Substitutions in a minibinder against a peptidase S53 protein

The target is a peptidase S53 domain-containing protein from Agaricomycetes.

Target sequence: MALGARGVSVIFASGDGGVGGGSQGESCTSFIPTFPAGCPFVTTVGATQSVDETSASFSSGGFSNIFTRPSYQASSVATYLTALGSTNAGRFNVGGRGFPDVAAQGNLFEIVVDGEAVLVSGTECSSTIFASIISIINDHRIQADLPVLGFLNPFLYMLNPLVFFDITTGNNPGCLTSGFSAQAGWDPVTGLGTLCTVVLAAAAGVRL

Starting binder sequence: DERLTIPVKDKDGNKLSLTIRFDDDDNTVRVFGPGDEELVRSPQDNFDDWPEIFLAAKANLEANDLTPNSRDATYEDDD

Computed backbone of the complex, before any changes:
Amino acid sequence: MALGARGVSVIFASGDGGVGGGSQGESCTSFIPTFPAGCPFVTTVGATQSVDETSASFSSGGFSNIFTRPSYQASSVATYLTALGSTNAGRFNVGGRGFPDVAAQGNLFEIVVDGEAVLVSGTECSSTIFASIISIINDHRIQADLPVLGFLNPFLYMLNPLVFFDITTGNNPGCLTSGFSAQAGWDPVTGLGTLCTVVLAAAAGVRL
Amino acid sequence: DERLTIPVKDKDGNKLSLTIRFDDDDNTVRVFGPGDEELVRSPQDNFDDWPEIFLAAKANLEANDLTPNSRDATYEDDD
Repeated sequence: MALGARGVSVIFASGDGGVGGGSQGESCTSFIPTFPAGCPFVTTVGATQSVDETSASFSSGGFSNIFTRPSYQASSVATYLTALGSTNAGRFNVGGRGFPDVAAQGNLFEIVVDGEAVLVSGTECSSTIFASIISIINDHRIQADLPVLGFLNPFLYMLNPLVFFDITTGNNPGCLTSGFSAQAGWDPVTGLGTLCTVVLAAAAGVRL
Repeated sequence: DERLTIPVKDKDGNKLSLTIRFDDDDNTVRVFGPGDEELVRSPQDNFDDWPEIFLAAKANLEANDLTPNSRDATYEDDD
């Protein structure tokens, strides 16, 4: 098993601008991938919404203009690009690192402010949910005298589709386009999908 | 002993299961395919092998064109 270089799990929100970087309403000739979401050494988290789990339209995703596609996602991304065909050709770096890697609920997330429940949205909520799940798994691993999980991406892509609920609907508009569409498998809106926590924990050696 | 059951469906919509058993009596973790066939086993204390055990489950899904519904997976303590 190749989990890549061992270290801390670096988890980062994909951004709230769809394919348009910081803003979904502006004209752009090429899509604007967010940074550092395209770094191949971080786990990038996009957003889903609603009980039925569809992509959130603000979920930033696409392909890095800086980083080439790492081996851990090569087959997953190739499958997406084959299905995509010529859609949006010329607007993104075909050879780039695809992001997000995964997704979590990011719309109408309930938090408590001053003792009151308030609803918030954004991929920062999504990344916090994902990070909390990883933190729980690592707490159990530490108690079992196991090393914490380090760089997650090879592990996550290796276990697809077993540990994910796949998100197949929605898109992330920007640059006066519909953006990318979520579809079966990895996609640049919600990545591999949302975690099935019980199965991921078991695969990580944790008996919940 | 503990058991993780992952519902799966084939192309025709038939409901099947993959099962991971944690057998404390012989200290093993074992993966079973939909036909109740044992795919792989490892000692429970060999945690470096646990991701590879789940790779056997994944390979079985791919070979048999099965779609998991891991959201509905059940985890039961048989003790």

All structures and binding outcomes described here are computed predictions, not measurements.

Trial 1. What happens with L55->R, in the binder's first helix?

Result: The variant ranks about the same as the starting design, which remains the baseline, the best design so far. Leucine rests against target M158, and so does arginine. The hydrocarbon stretch of arginine can probably stand in for leucine at this spot.

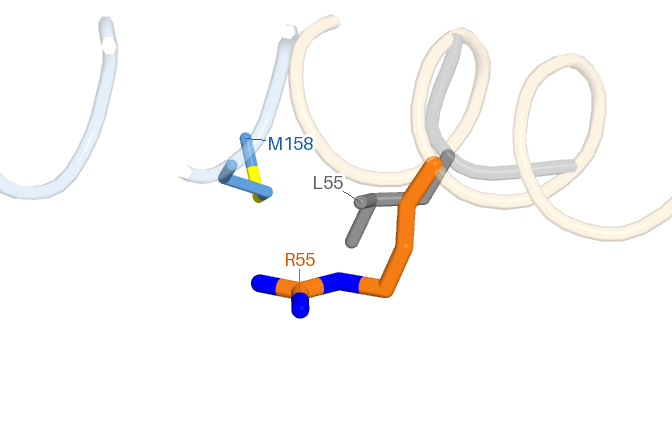
Binder L55->R beside target M158, with the old side chain in gray, the new one in orange and the target in blue. The close-ups each come from a single predicted structure, whose polar contacts are dashed; only those that persist from model to model count as bonds in the text.

Trial 2. How does F47->L, earlier in the same helix, fare?

Result: It ranks higher and becomes the new baseline. Both side chains lie against L146 in a target loop, so the contacts alone do not explain the gain. One possibility is that a smaller, branched hydrophobic group fits there more easily than a flat ring.

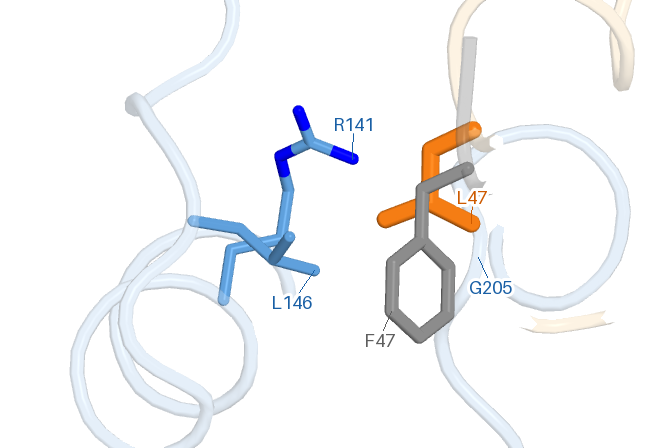
Binder F47->L with target R141, L146 and G205.

Trial 3. With L47 carried forward, what does S70->P do in a binder loop?

Result: The design ranks lower, and serine stays. Binder S70 forms a hydrogen bond to the backbone of target L162 and touches target C196 and V199. Proline sits against target L162, V163 and C196, but has neither a hydroxyl nor a backbone NH to donate a hydrogen bond. Its nonpolar contacts apparently do not make up for that loss.

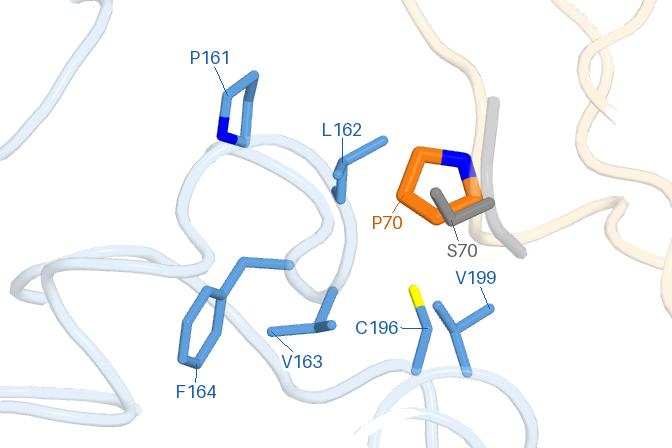
Binder S70->P among target residues including L162, V163, C196 and V199.

Trial 4. What is the effect of R71->K, at the next position in that loop?

Result: Lysine ranks lower and is not kept. Binder R71 makes a salt bridge with target E53, leans on target F165 and forms a hydrogen bond to target T194. Lysine preserves the salt bridge and the contact with the ring, but loses the hydrogen bond. This suggests that positive charge alone is not enough, and that arginine's longer reach and broad, forked tip also count.

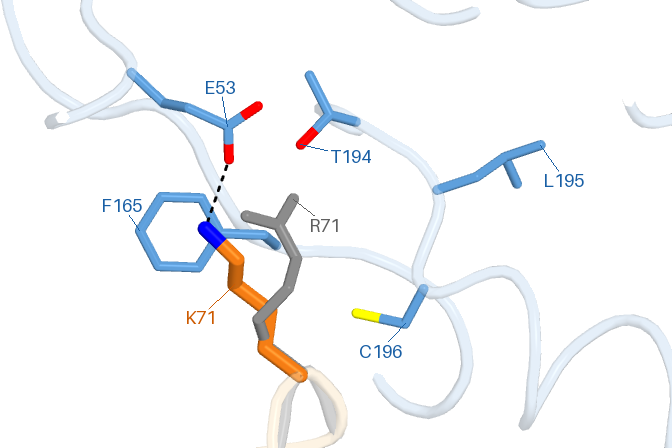
Binder R71->K with target E53, F165 and T194.

Trial 5. Where does L61->K, in the binder's first helix, rank?

Result: It ranks far lower, and the baseline keeps leucine. Binder L61 only grazes target L162, yet with lysine the binder cannot be placed reliably on the target. So light a contact does not account for so large a drop. A charge may be poorly tolerated beside this hydrophobic surface, or the leucine may support the binder's own fold.

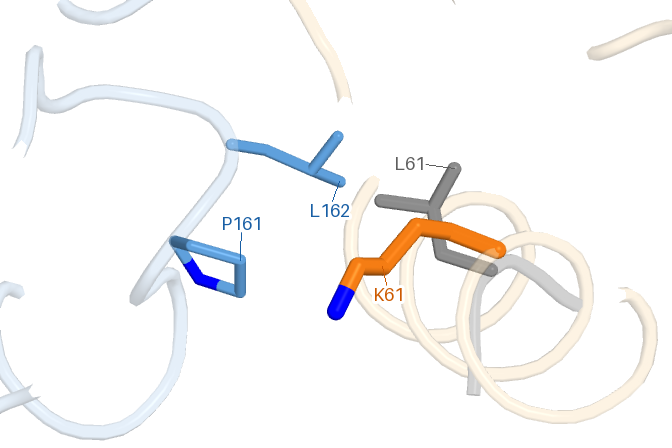
Binder L61->K near target P161 and L162.

Trial 6. What follows from E2->L, in the binder's first strand?

Result: The ranking is essentially unchanged, and the baseline stands. Binder E2 forms a salt bridge with target R207, whereas leucine hardly reaches that residue. The charge pair seems to contribute little, as is common when water competes for the charged groups.

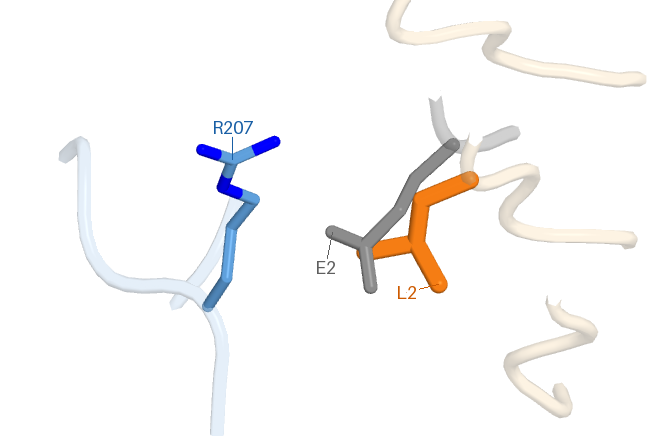
Binder E2->L beside target R207.

Trial 7. How does the binder respond to the loop substitution S70->A?

Result: It ranks far lower, so serine is retained. Alanine touches target V163, giving up the hydrogen bond to the target L162 backbone and the contacts with target C196 and V199. Elsewhere, binder Q44 gains a hydrogen bond to target R207 and binder W50 meets target A203, while binder K58 no longer rests against target N160. Alanine is serine without its hydroxyl, so that group again looks important. Proline may have suffered less because it keeps more contact with the target.

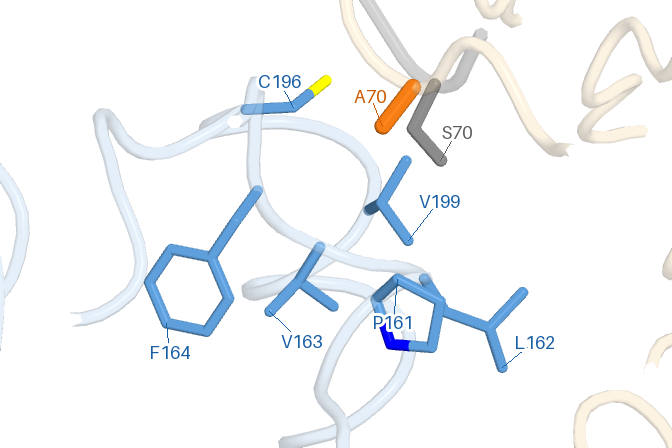
Binder S70->A with target L162, V163, C196 and V199.

Trial 8. What about F22->L, in the binder's second strand?

Result: This variant ranks lower and is set aside. Either side chain contacts target R207, but the surroundings shift. Binder D24 loses its salt bridge to that arginine, binder Q44 gains a hydrogen bond to it, and binder Y75 parts from target V198. An aromatic face can attract arginine's positive charge in a way leucine cannot, which may explain the preference, although the other shifts could contribute.

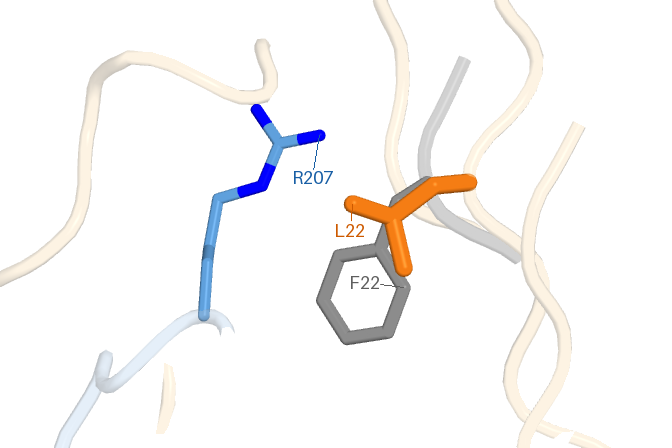
Binder F22->L next to target R207.

Trial 9. What does F54->K do in the middle of the binder's first helix?

Result: The design ranks far lower, and phenylalanine stays. In the baseline, binder F54 nestles among target L162, A202 and A203, all nonpolar helix residues. The lysine variant yields no dependable bound arrangement. The likely reason is that burying a charge here strips away its water without offering an opposite charge in return.

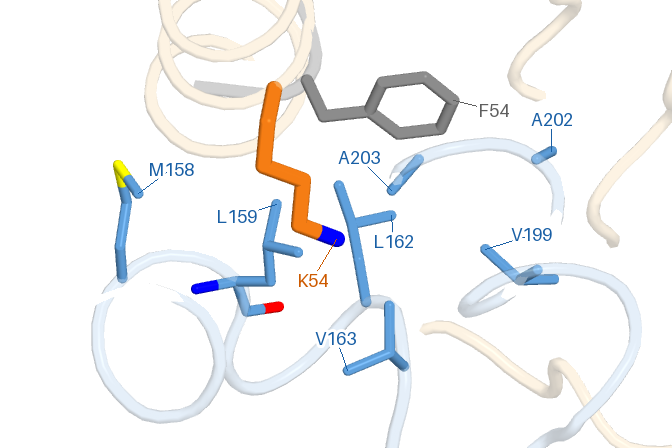
Binder F54->K, with the variant laid onto the earlier design's pose, among target residues including L162, A202 and A203.

Trial 10. How does D24->E, in a binder loop, compare with the baseline?

Result: The two rank about level, so the substitution is not carried forward. Aspartate and glutamate each form a salt bridge with target R207. The flexible side chains presumably absorb the extra length without gain or penalty.

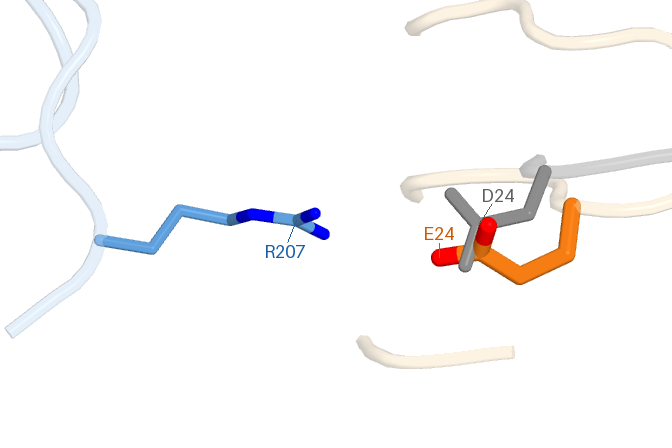
Binder D24->E with target R207.

Trial 11. What comes of the loop substitution R71->N?

Result: Asparagine ranks lower, leaving the baseline as it is. It stays against target F165 and adds a contact with target C196, but the salt bridge to target E53 and the hydrogen bond to target T194 are gone. A short, neutral amide seems unable to replace arginine's polar interactions.

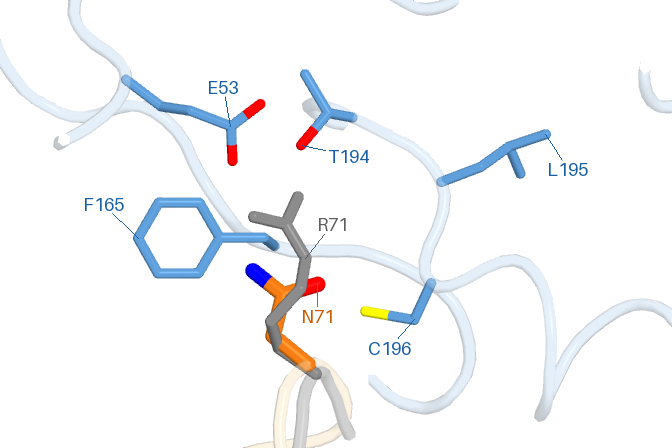
Binder R71->N with target E53, F165, T194 and C196.

Trial 12. How does R71->Y fare at the same binder position?

Result: It also ranks lower and is dropped. Tyrosine forms hydrogen bonds to target E53 and T194 and lies against target E53, F165 and C196, while binder W50 loses touch with target A202. The neutral ring is well connected but cannot form arginine's salt bridge, which may be what costs it. A busier set of contacts need not mean stronger predicted binding.

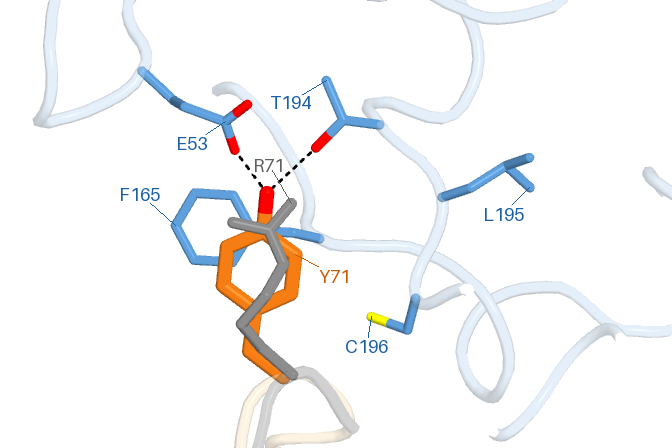
Binder R71->Y among target E53, F165, T194 and C196.

Trial 13. Where does R71->V place the design?

Result: Valine ranks lower, and arginine remains. It touches target F165 and C196 but has no polar group to offer target E53 or T194. Elsewhere, binder Q44 gains a hydrogen bond to target R207, and binder Y75 settles against target L208 and bonds to its backbone. These additions apparently fail to offset what arginine supplied.

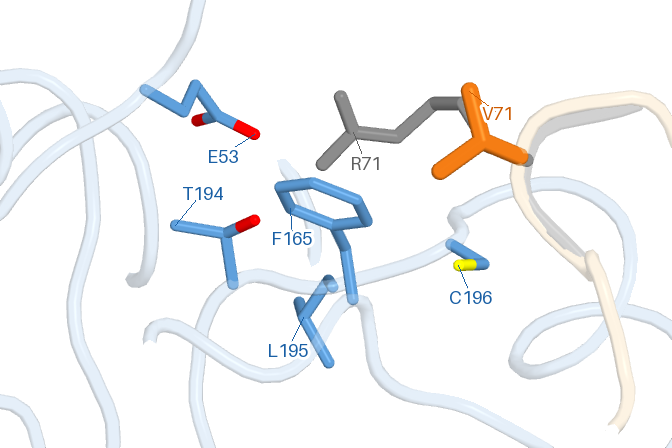
Binder R71->V near target E53, F165, T194 and C196.

Trial 14. What happens with W50->Y, in the binder's first helix?

Result: The design ranks far higher and becomes the baseline. Tryptophan contacts target A202 and G205, and tyrosine keeps only G205. Binder K58 gains a contact with target L159, while binder D24 loses its salt bridge with target R207. These changes do not readily explain so large a gain. Perhaps the smaller ring lets the helix seat more comfortably against the target.

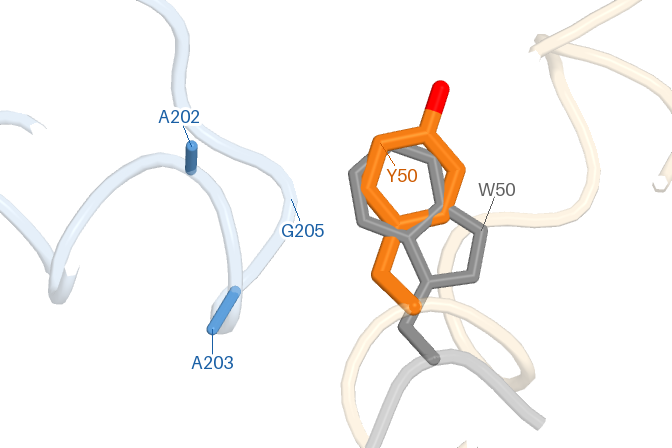
Binder W50->Y with target A202, A203 and G205.

Trial 15. With both L47 and Y50 in the binder, what does S70->P do now?

Result: It again ranks lower and is not adopted. Proline contacts target L162, V163 and C196, but gives up serine's hydrogen bond to the L162 backbone and its contact with target V199. Binder R71 gains packing against target E53, and binder K58 loses its contact with target L159. The same outcome on two baselines supports the inference that serine's hydrogen bond matters.

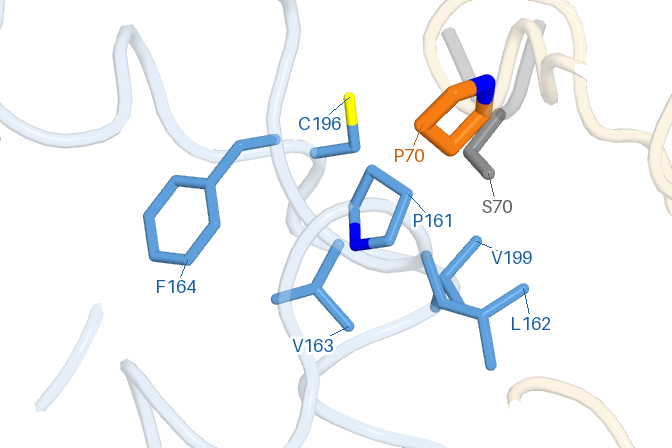
Binder S70->P beside target L162, V163, C196 and V199.

Trial 16. What is the effect of P51->A, in the binder's first helix?

Result: Alanine ranks lower, so proline stays. Both residues touch target F155, and the contact that disappears is elsewhere, between binder K58 and target L159. Proline's ring may fit the aromatic surface better or help position the helix, but the contacts do not settle the cause.

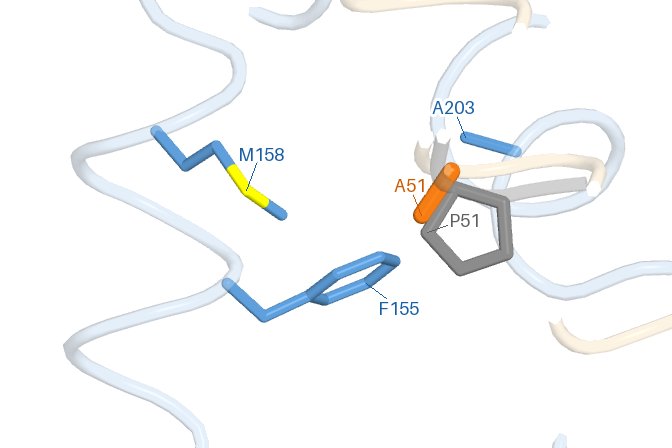
Binder P51->A with target F155, M158 and A203.

The best design overall carries F47->L/W50->Y. It ranks far higher than the starting design, and its interface is predicted with confidence.

Final binder sequence: DERLTIPVKDKDGNKLSLTIRFDDDDNTVRVFGPGDEELVRSPQDNLDDYPEIFLAAKANLEANDLTPNSRDATYEDDD

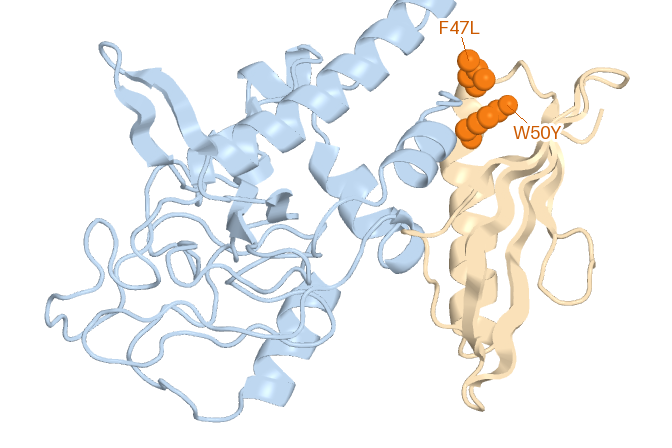
The whole final complex, with the target in pale blue, the binder in pale orange and the side chains from F47->L/W50->Y as orange spheres.

The predictions favor a binder that covers the target's nonpolar helical surface with hydrophobic side chains. In the final design, binder F54 sits among target L162, V199, A202 and A203, and binder L61 also meets L162. Lysine is strongly disfavored at both binder positions. Along the same helix, bigger is not always better: leucine is preferred to phenylalanine at 47, beside target L146, and tyrosine to tryptophan at 50, beside target G205. At 51, against target F155, proline is preferred to alanine.

The predictions also favor specific polar side chains in the binder's loop. Position 70 does best with serine bonded to the target L162 backbone, and proline and especially alanine are to be avoided. Position 71 does best with arginine, paired with target E53 and lying against F165, although its bond to target T194 is absent from the final model. Lysine, asparagine, tyrosine and valine all rank lower there. Binder K58 bonds to the backbone of target M158 and N160, but no trial tests it directly.

Around target R207, the predictions favor phenylalanine over leucine at binder position 22, while the salt bridges from binder positions 2 and 24 each appear dispensable. Binder position 55 is also tolerant, accepting either leucine or arginine against target M158.